Side-chain changes in an antibody Fv designed against SEC31

The target was the protein transport protein SEC31 from Sordariomycetidae, possibly a single domain of it.

Target sequence: MVDTLSRDMQRVASKAPQNFAPQVKDTQKRLNLLFDHLNNEELVKPDTIAQLSQLANALESKNYGEAHQIQVSIHENKTEECGNWMVGIKRLISMSKATP

Starting Fv: VH: EVQLQESGPSLVKPSQTLSLTCSVTGDSETRFRWSWIRKFPGNKLEYMGYIRAKGRTTYHPSLKSRISITRDTSKNQYYLQLNSVTTEDTATYYCARQYLFYWGQGTSVTVSS VL: DIVLTQSPATLSVTPGDSVSLSCRASQSVGDLLHWYQQKSHESPRLLIKYASESLSGIPSRFSGSGSGTDFTLSINSVETEDFGMYFCQQSDDPLLTFGGGTKLEIK

In silico complex, binder last:
């Protein structure tokens, strides 16, 4: 899951116009917060990790509708877990959709 | 409904070690950063540091030489030690769970001879 | 350390007035800025998270705005129960920091 999200973030960053560089940088920062939580087995619970894996697979398959639905479901049902990083997932989905 | 409760002495003499306990009930989940914060007379808040889910700690640089945060996950308890206290360590001490959305009630500690 | 500077230090108002409390960060924190109320002998109470997100159970007269370095907590039509201390807090740096606070008091 982490590798899949990282690959898509790198792909999106390589295609972004230069005037979007601050938004790309902030999105990467938000994803790095998520990865830090995952690598330290903190905050994000196993069932949410399973949902994030499904979201990552949807992005890799260019199924942006499914990725969005999973993101909304996590945001609505997992408020404490979503803290500093969920905006990064939301932005990645949007930028990924815009850079097929 | 997680509940956090600080406990420990209300009075500590200068040069001694302040030891506090944070007891957590209502949730057995331990996969958070667990923080200690203090509020000085005059209402200034200071973030002292935290312990991560896997036991690593990060401390405010001004306290690094005298602070220790530890835990006992089997008791769902988190501990603060502050060595070599002075009257400037007089404060209300709080424990909190990651993102500080859940705070304990606080425990008042006076450092005085 | 990310320094948060709150102003004014004290704000004296009559119930019914509308007020704005300022928080300025020494560097950009994006939207990772949160507002707390603390009344005497109570723990801090979260009012606004992530600069502008409302919370269930918090009166709608409280709202937040801003991003980057400049943030505002607005209280529309202050009520008597609103008097107390207000703090901003950033979560962009893992070593969290708080503003010095604004005391909201009755005029």
């Amino acid at each position: 899951m982490v590798d899949t999200l990282s690959r898509d973030m790198q792909r999106v960053a390589s295609k972004a116009p230069q005037n979007f560089a601050p938004q790309v940088k902030d999105t990467q920062k938000r994803l790095n917060l998520l990865f830090d939580h995952l690598n330290n087995e903190e905050l994000v619970k196993p069932d949410t990790i399973a949902q994030l894996s499904q979201l990552a697979n949807a992005l890799e398959s260019k199924n942006y509708g499914e990725a969005h639905q999973i993101q909304v479901s996590i945001h609505e049902n997992k408020t404490e877990e979503c803290g500093n990083w969920m905006v990064g997932i939301k932005r990645l989905i949007s930028m990924s959709k815009a850079t097929p | 409904e997680v509940q956090l409760q600080e406990s420990g002495p209300s009075l500590v003499k200068p040069s001694q070690t302040l030891s506090l306990t944070c007891s957590v009930t209502g949730d057995s989940e331990t996969r958070f950063r667990w923080s200690w914060i203090r509020k000085f007379p005059g209402n200034k808040l200071e973030y002292m540091g935290y312990i991560r889910a896997k036991g690593r700690t990060t401390y405010h640089p001004s306290l690094k030489s005298r602070i220790s945060i530890t835990r006992d996950t089997s008791k769902n308890q988190y501990y603060l030690q502050l060595n070599s206290v002075t009257t400037e360590d007089t404060a209300t001490y709080y424990c909190a769970r990651q993102y500080l959305f859940y705070w304990g009630q606080g425990t008042s500690v006076t450092v005085s001879s | 350390d990310i320094v948060l500077t709150q102003s004014p230090a004290t704000l004296s108002v009559t119930p019914g007035d509308s007020v704005s409390l300022s928080c300025r960060a020494s560097q950009s924190v994006g939207d990772l800025l949160h507002w707390y109320q603390q009344k005497s002998h109570e723990s801090p109470r979260l009012l606004i998270k992530y600069a502008s997100e409302s919370l269930s159970g918090i009166p709608s007269r409280f709202s937040g705005s801003g991003s980057g370095t400049d943030f505002t907590l607005s209280i529309n039509s202050v009520e008597t129960e609103d008097f107390g201390m207000y703090f901003c807090q950033q979560s962009d740096d893992p070593l969290l920091t708080f503003g010095g606070g604004t005391k909201l008091e009755i005029k």

The site spanned several helices and two loop segments, E41 to K45 and G83 to N84. Residues are numbered sequentially along each chain, without an antibody numbering scheme. All structures and outcomes were computed, and none was tested experimentally. Each variant was built on and compared with the incumbent, the best design up to that point.

1. Heavy-chain R33Q replaced a CDR-H1 arginine that formed salt bridges with target D36 and E42. The predicted effect on binding was neutral, and the starting design remained the incumbent. The glutamine made no steady contact, but heavy-chain R52 paired with the same two acids, which may have made the arginine dispensable.

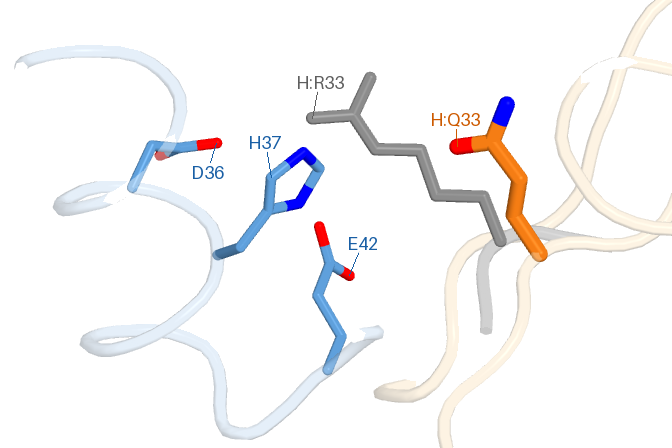
Heavy-chain R33Q, with the old side chain in gray, the new one in orange and target D36, H37 and E42 in blue. The close-ups each come from a single predicted structure, whose polar contacts are dashed; the text counts only contacts that most of the models share.

2. Light-chain D31Y altered a CDR-L1 aspartate that only grazed target R30. The likely result was a large loss of affinity. No reliable pose emerged. So faint a contact hardly explains this, although losing a negative charge or adding bulk beside the arginine may have mattered.

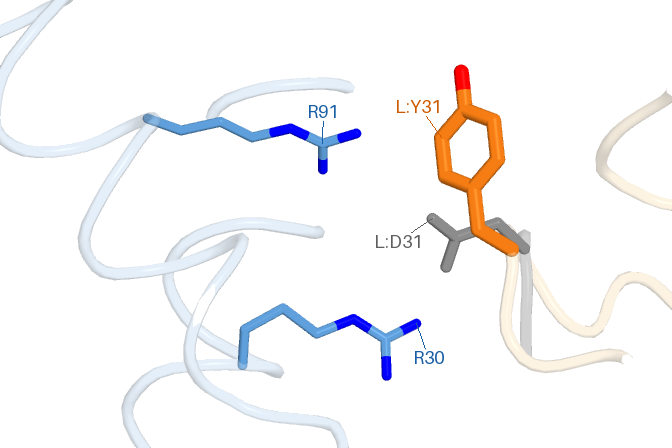
Light-chain D31Y with target R30 and R91.

3. Heavy-chain F32I exchanged a CDR-H1 ring that lay against target L43 and E80. This variant was expected to bind less avidly than the incumbent. It could not be placed with confidence, perhaps because a shorter, β-branched side chain could not fill the ring's space.

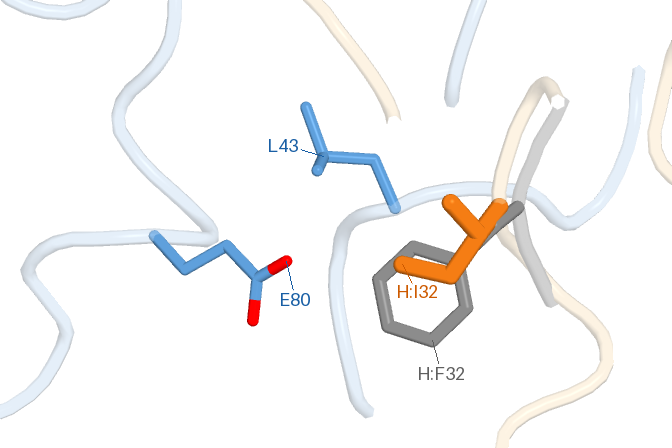
Heavy-chain F32I beside target L43 and E80.

4. Heavy-chain Y102F removed the hydroxyl from a CDR-H3 tyrosine resting on target E80. In the predictions, this made for an essentially unchanged binder. Phenylalanine kept the contact, suggesting that the ring alone sufficed.

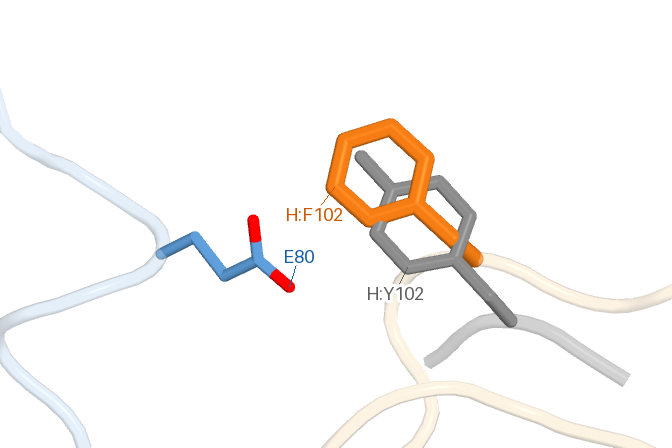
Heavy-chain Y102F next to target E80.

5. Heavy-chain Q98D shortened and charged a CDR-H3 residue that hydrogen-bonded to target E42 and packed against L43. So changed, the Fv was predicted to bind about as strongly. Aspartate merely brushed L43, and heavy-chain F32 and Y99 lost their packing on target E80 and L43, respectively. The contacts did not explain why these losses were tolerated.

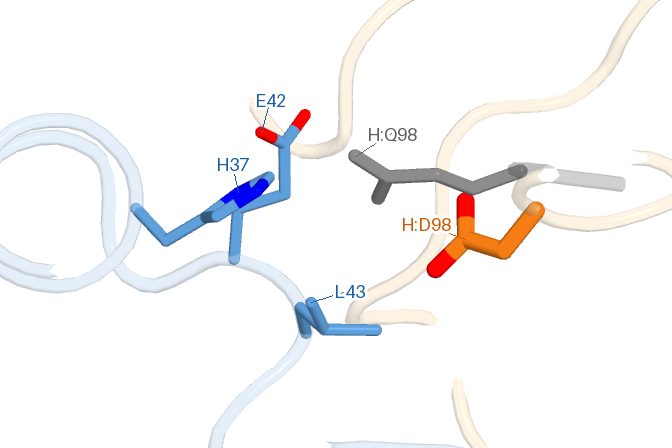
Heavy-chain Q98D with target H37, E42 and L43.

6. Heavy-chain R56Y replaced a CDR-H2 arginine that had no persistent contact with the target. The computed effect on binding was negligible. Tyrosine made only a glancing contact with target N40, while heavy-chain Q98 and Y99 lost their packing on L43. The position appeared peripheral in this pose.

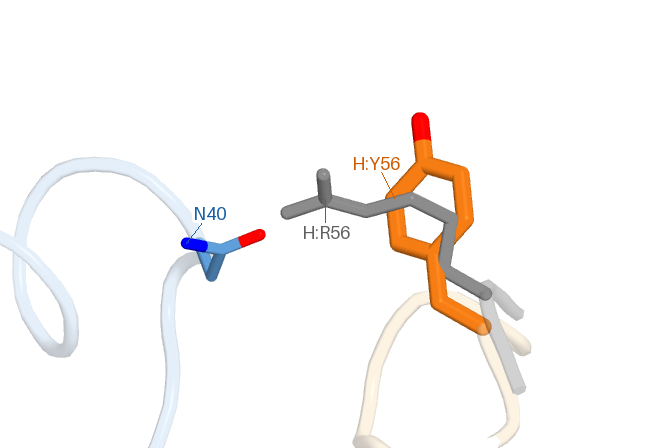
Heavy-chain R56Y near target N40.

7. Light-chain D92A removed the CDR-L3 carboxylate that formed a salt bridge with target K29. The predictions pointed to a steep fall in affinity. The complex had no dependable pose, suggesting that the charge helped anchor the light chain.

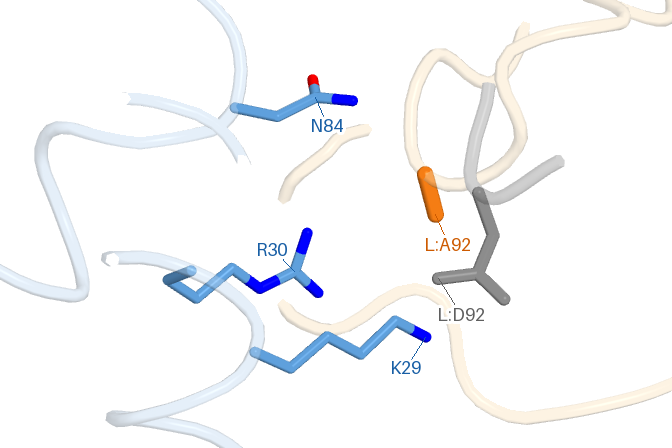
Light-chain D92A with target K29, R30 and N84.

8. Light-chain D92E lengthened the same partner of target K29 by one methylene. The variant was expected to bind about as well as the incumbent. Glutamate formed salt bridges with both K29 and R30, while heavy-chain R33 lost its packing on target E42. Charge apparently mattered more than exact length.

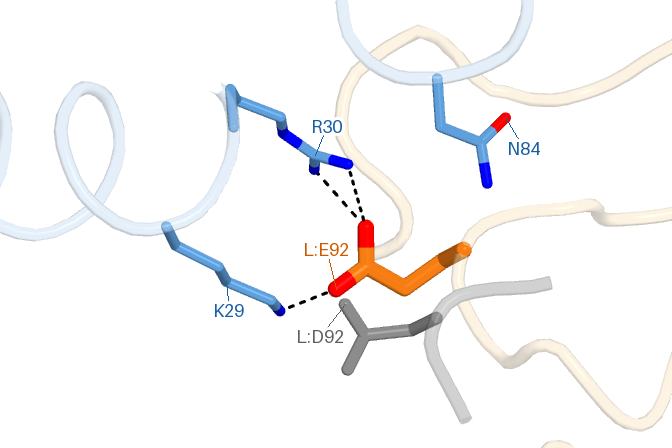
Light-chain D92E alongside target K29, R30 and N84.

9. Light-chain S91T added a methyl group to a CDR-L3 serine that hydrogen-bonded to target N84 through both backbone and side chain. The result was a binder of similar predicted strength. Threonine scarcely met N84, and light-chain L32 lost its contact with target R30. The serine's hydrogen bonds thus seemed dispensable, though small shifts around heavy-chain R31 may have compensated.

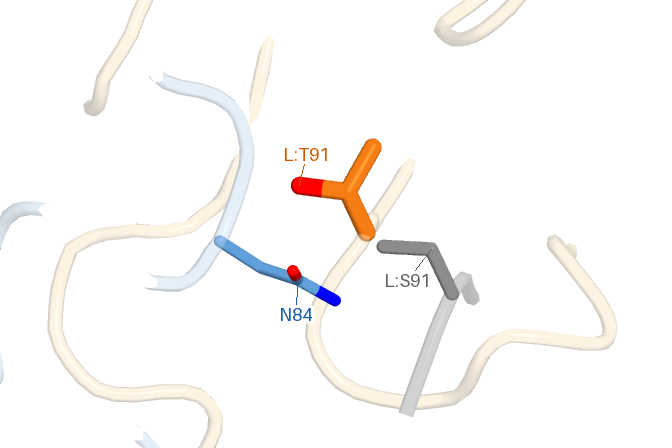
Light-chain S91T beside target N84.

10. Light-chain D92L put a hydrocarbon side chain of similar size in place of the aspartate paired with target K29. With this change, the Fv was predicted to bind far more weakly. No credible pose was found. Read alongside alanine and glutamate, leucine suggested that bulk could not substitute for an acid here.

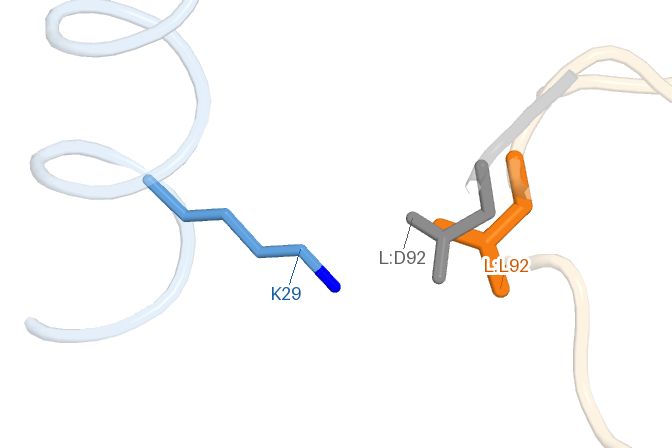
Light-chain D92L near target K29.

11. Heavy-chain A53D introduced an acid at a CDR-H2 alanine that packed against target E42. The modelled effect was a reduction in binding. The pose became uncertain, plausibly because the new carboxylate was repelled by target E41 and E42.

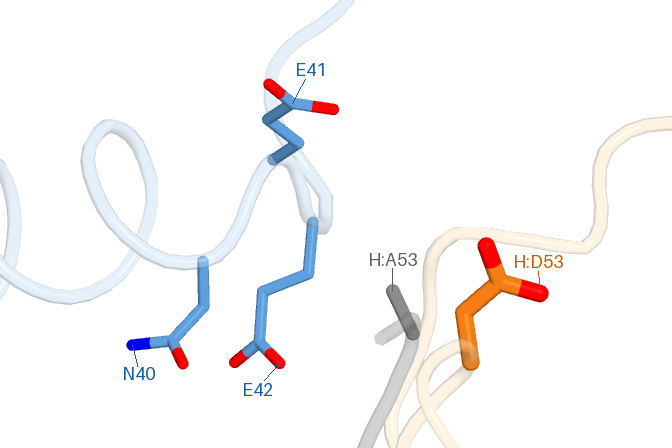
Heavy-chain A53D with target N40, E41 and E42.

12. Light-chain L32M altered a CDR-L1 leucine lying against target R30 and N84. The likely result was no real difference in affinity. Methionine preserved both contacts, as might be expected of a flexible side chain of comparable volume.

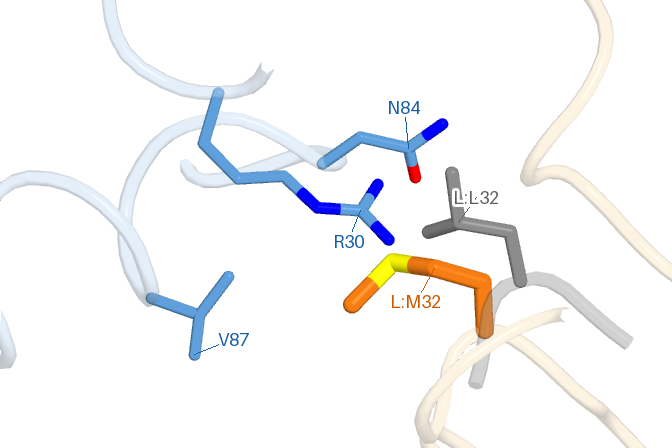
Light-chain L32M among target R30, N84 and V87.

13. Light-chain S91L placed a larger, nonpolar residue at the serine that hydrogen-bonded to target N84. The variant was expected to bind more avidly, and it became the incumbent. Leucine kept the backbone bond to N84 and packed against G83, probably exploiting room beside the glycine that serine and threonine were too short to reach. The heavy chain also shifted: its A53 gained a backbone hydrogen bond to target E42, while its F32 lost contact with L43 and E80.

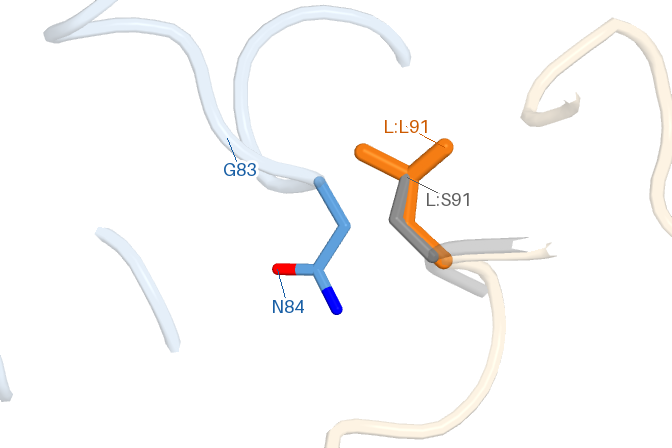
Light-chain S91L with target G83 and N84, the old binder superimposed on the new pose.

14. Light-chain L32F enlarged a leucine that, in the new incumbent, packed against target N84. This made for a much worse binder in the predictions. The ring lay against R30 instead, light-chain L91 lost target G83, and light-chain Y50 and E53 lost target H75. A rigid ring may have displaced the light chain where flexible methionine had earlier been accommodated.

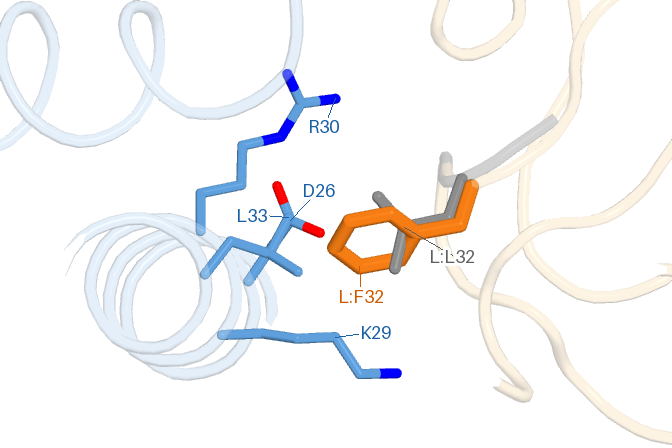
Light-chain L32F with target D26, K29, R30 and L33, the old binder overlaid on the new pose.

15. Heavy-chain Q98N shortened a glutamine that by then packed against target L43 and E80. So changed, the Fv was predicted to bind more strongly, and it became the incumbent, retaining light-chain S91L. Asparagine kept both contacts and added a hydrogen bond to E80. Light-chain L32 also reached target V87, while heavy-chain Y99 lost a hydrogen bond to N84. The short amide probably suited E80 because it could donate a hydrogen bond, unlike the aspartate tried in the earlier background.

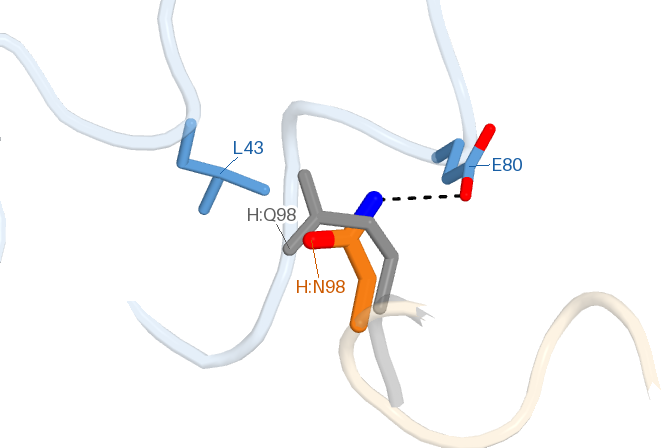
Heavy-chain Q98N beside target L43 and E80.

16. Heavy-chain Y99F removed the hydroxyl from a CDR-H3 tyrosine packed against target G83 and N84. The computed effect on binding was neutral, and the change was not retained. Both contacts persisted, so the ring seemed to be the useful part, although heavy-chain A53 lost its backbone bond to target E42.

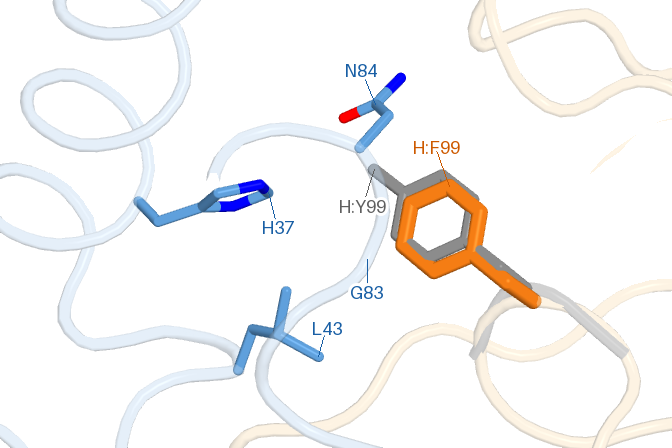
Heavy-chain Y99F with target H37, L43, G83 and N84.

17. Heavy-chain R31Y replaced a CDR-H1 arginine that hydrogen-bonded to the backbone of target E41, packed against E42, K45 and P46, and shared a backbone-to-backbone bond with L43. The predictions indicated little difference in affinity, and arginine was kept. Tyrosine lay along the whole stretch from E41 to P46 and preserved the L43 bond. Heavy-chain E29 gained a salt bridge with target K45, but heavy-chain A53 lost its bond to E42. The position may have depended more on its backbone than on its charge.

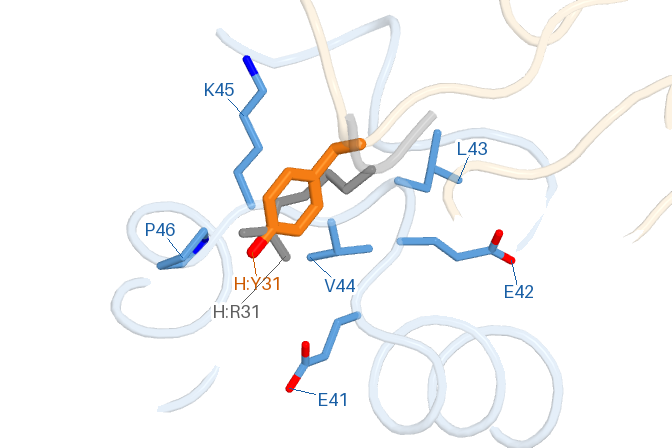
Heavy-chain R31Y along target residues E41 to P46.

18. Heavy-chain R52Y replaced a CDR-H2 arginine that formed salt bridges with target D36 and E42. The variant was expected to bind more avidly, and it became the incumbent. Tyrosine packed against E42, while heavy-chain R56 took up a salt bridge with D36. Heavy-chain R31 gained a hydrogen bond to the backbone of target V44 and heavy-chain F32 reached E81, although heavy-chain A53 left E42. The gain probably came from this rearrangement, which added a ring while keeping the acids paired.

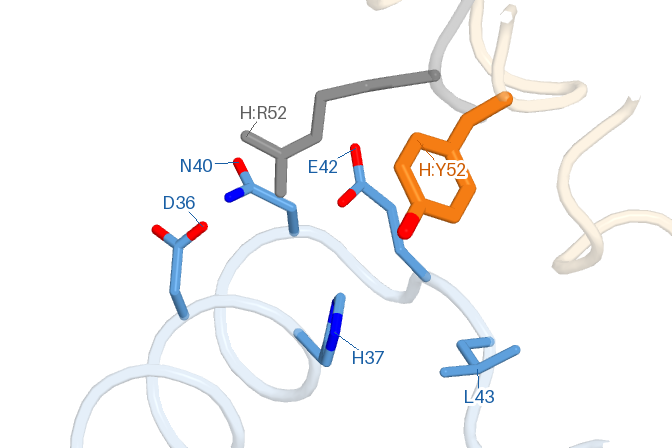
Heavy-chain R52Y with target D36, H37, N40, E42 and L43.

The best design overall combined light-chain S91L with heavy-chain Q98N/R52Y. Its interface was modelled with confidence, and it was predicted to bind far better than the starting Fv.

Final Fv: VH: EVQLQESGPSLVKPSQTLSLTCSVTGDSETRFRWSWIRKFPGNKLEYMGYIYAKGRTTYHPSLKSRISITRDTSKNQYYLQLNSVTTEDTATYYCARNYLFYWGQGTSVTVSS VL: DIVLTQSPATLSVTPGDSVSLSCRASQSVGDLLHWYQQKSHESPRLLIKYASESLSGIPSRFSGSGSGTDFTLSINSVETEDFGMYFCQQLDDPLLTFGGGTKLEIK

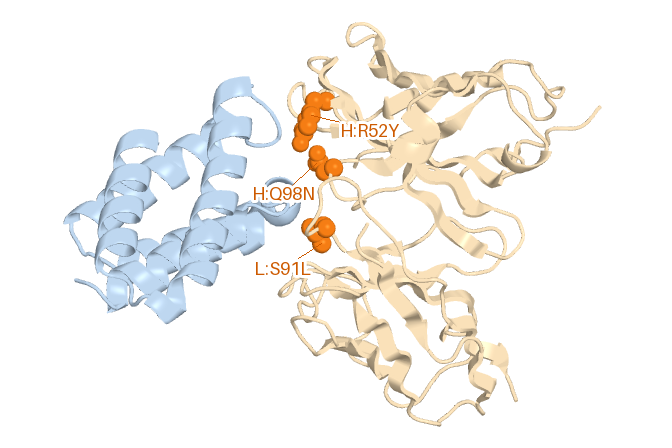
The final complex, with the target in pale blue, the binder in pale orange and side chains differing from the start as orange spheres.

On the light chain, the predictions favored an acid at position 92 facing target K29 and R30, leucine at 91 beside G83 and N84, and leucine or methionine at 32. Light-chain K49, Y50 and E53, which were not varied, covered target H75, T79 and G83.

On the heavy chain, they favored a short amide at 98 and the unvaried R97 against target E80, with rings at 32, 99 and 102, the last two not needing a hydroxyl. Position 31 held target L43 through its backbone and accepted arginine or tyrosine. Tyrosine was preferred at 52, with the once peripheral R56 pairing with target D36 and E42 in the final design.

The predictions argued against nonpolar residues at light-chain 92, tyrosine at light-chain 31, phenylalanine at light-chain 32, isoleucine at heavy-chain 32, and an acid at heavy-chain 53 beside the target's acidic loop.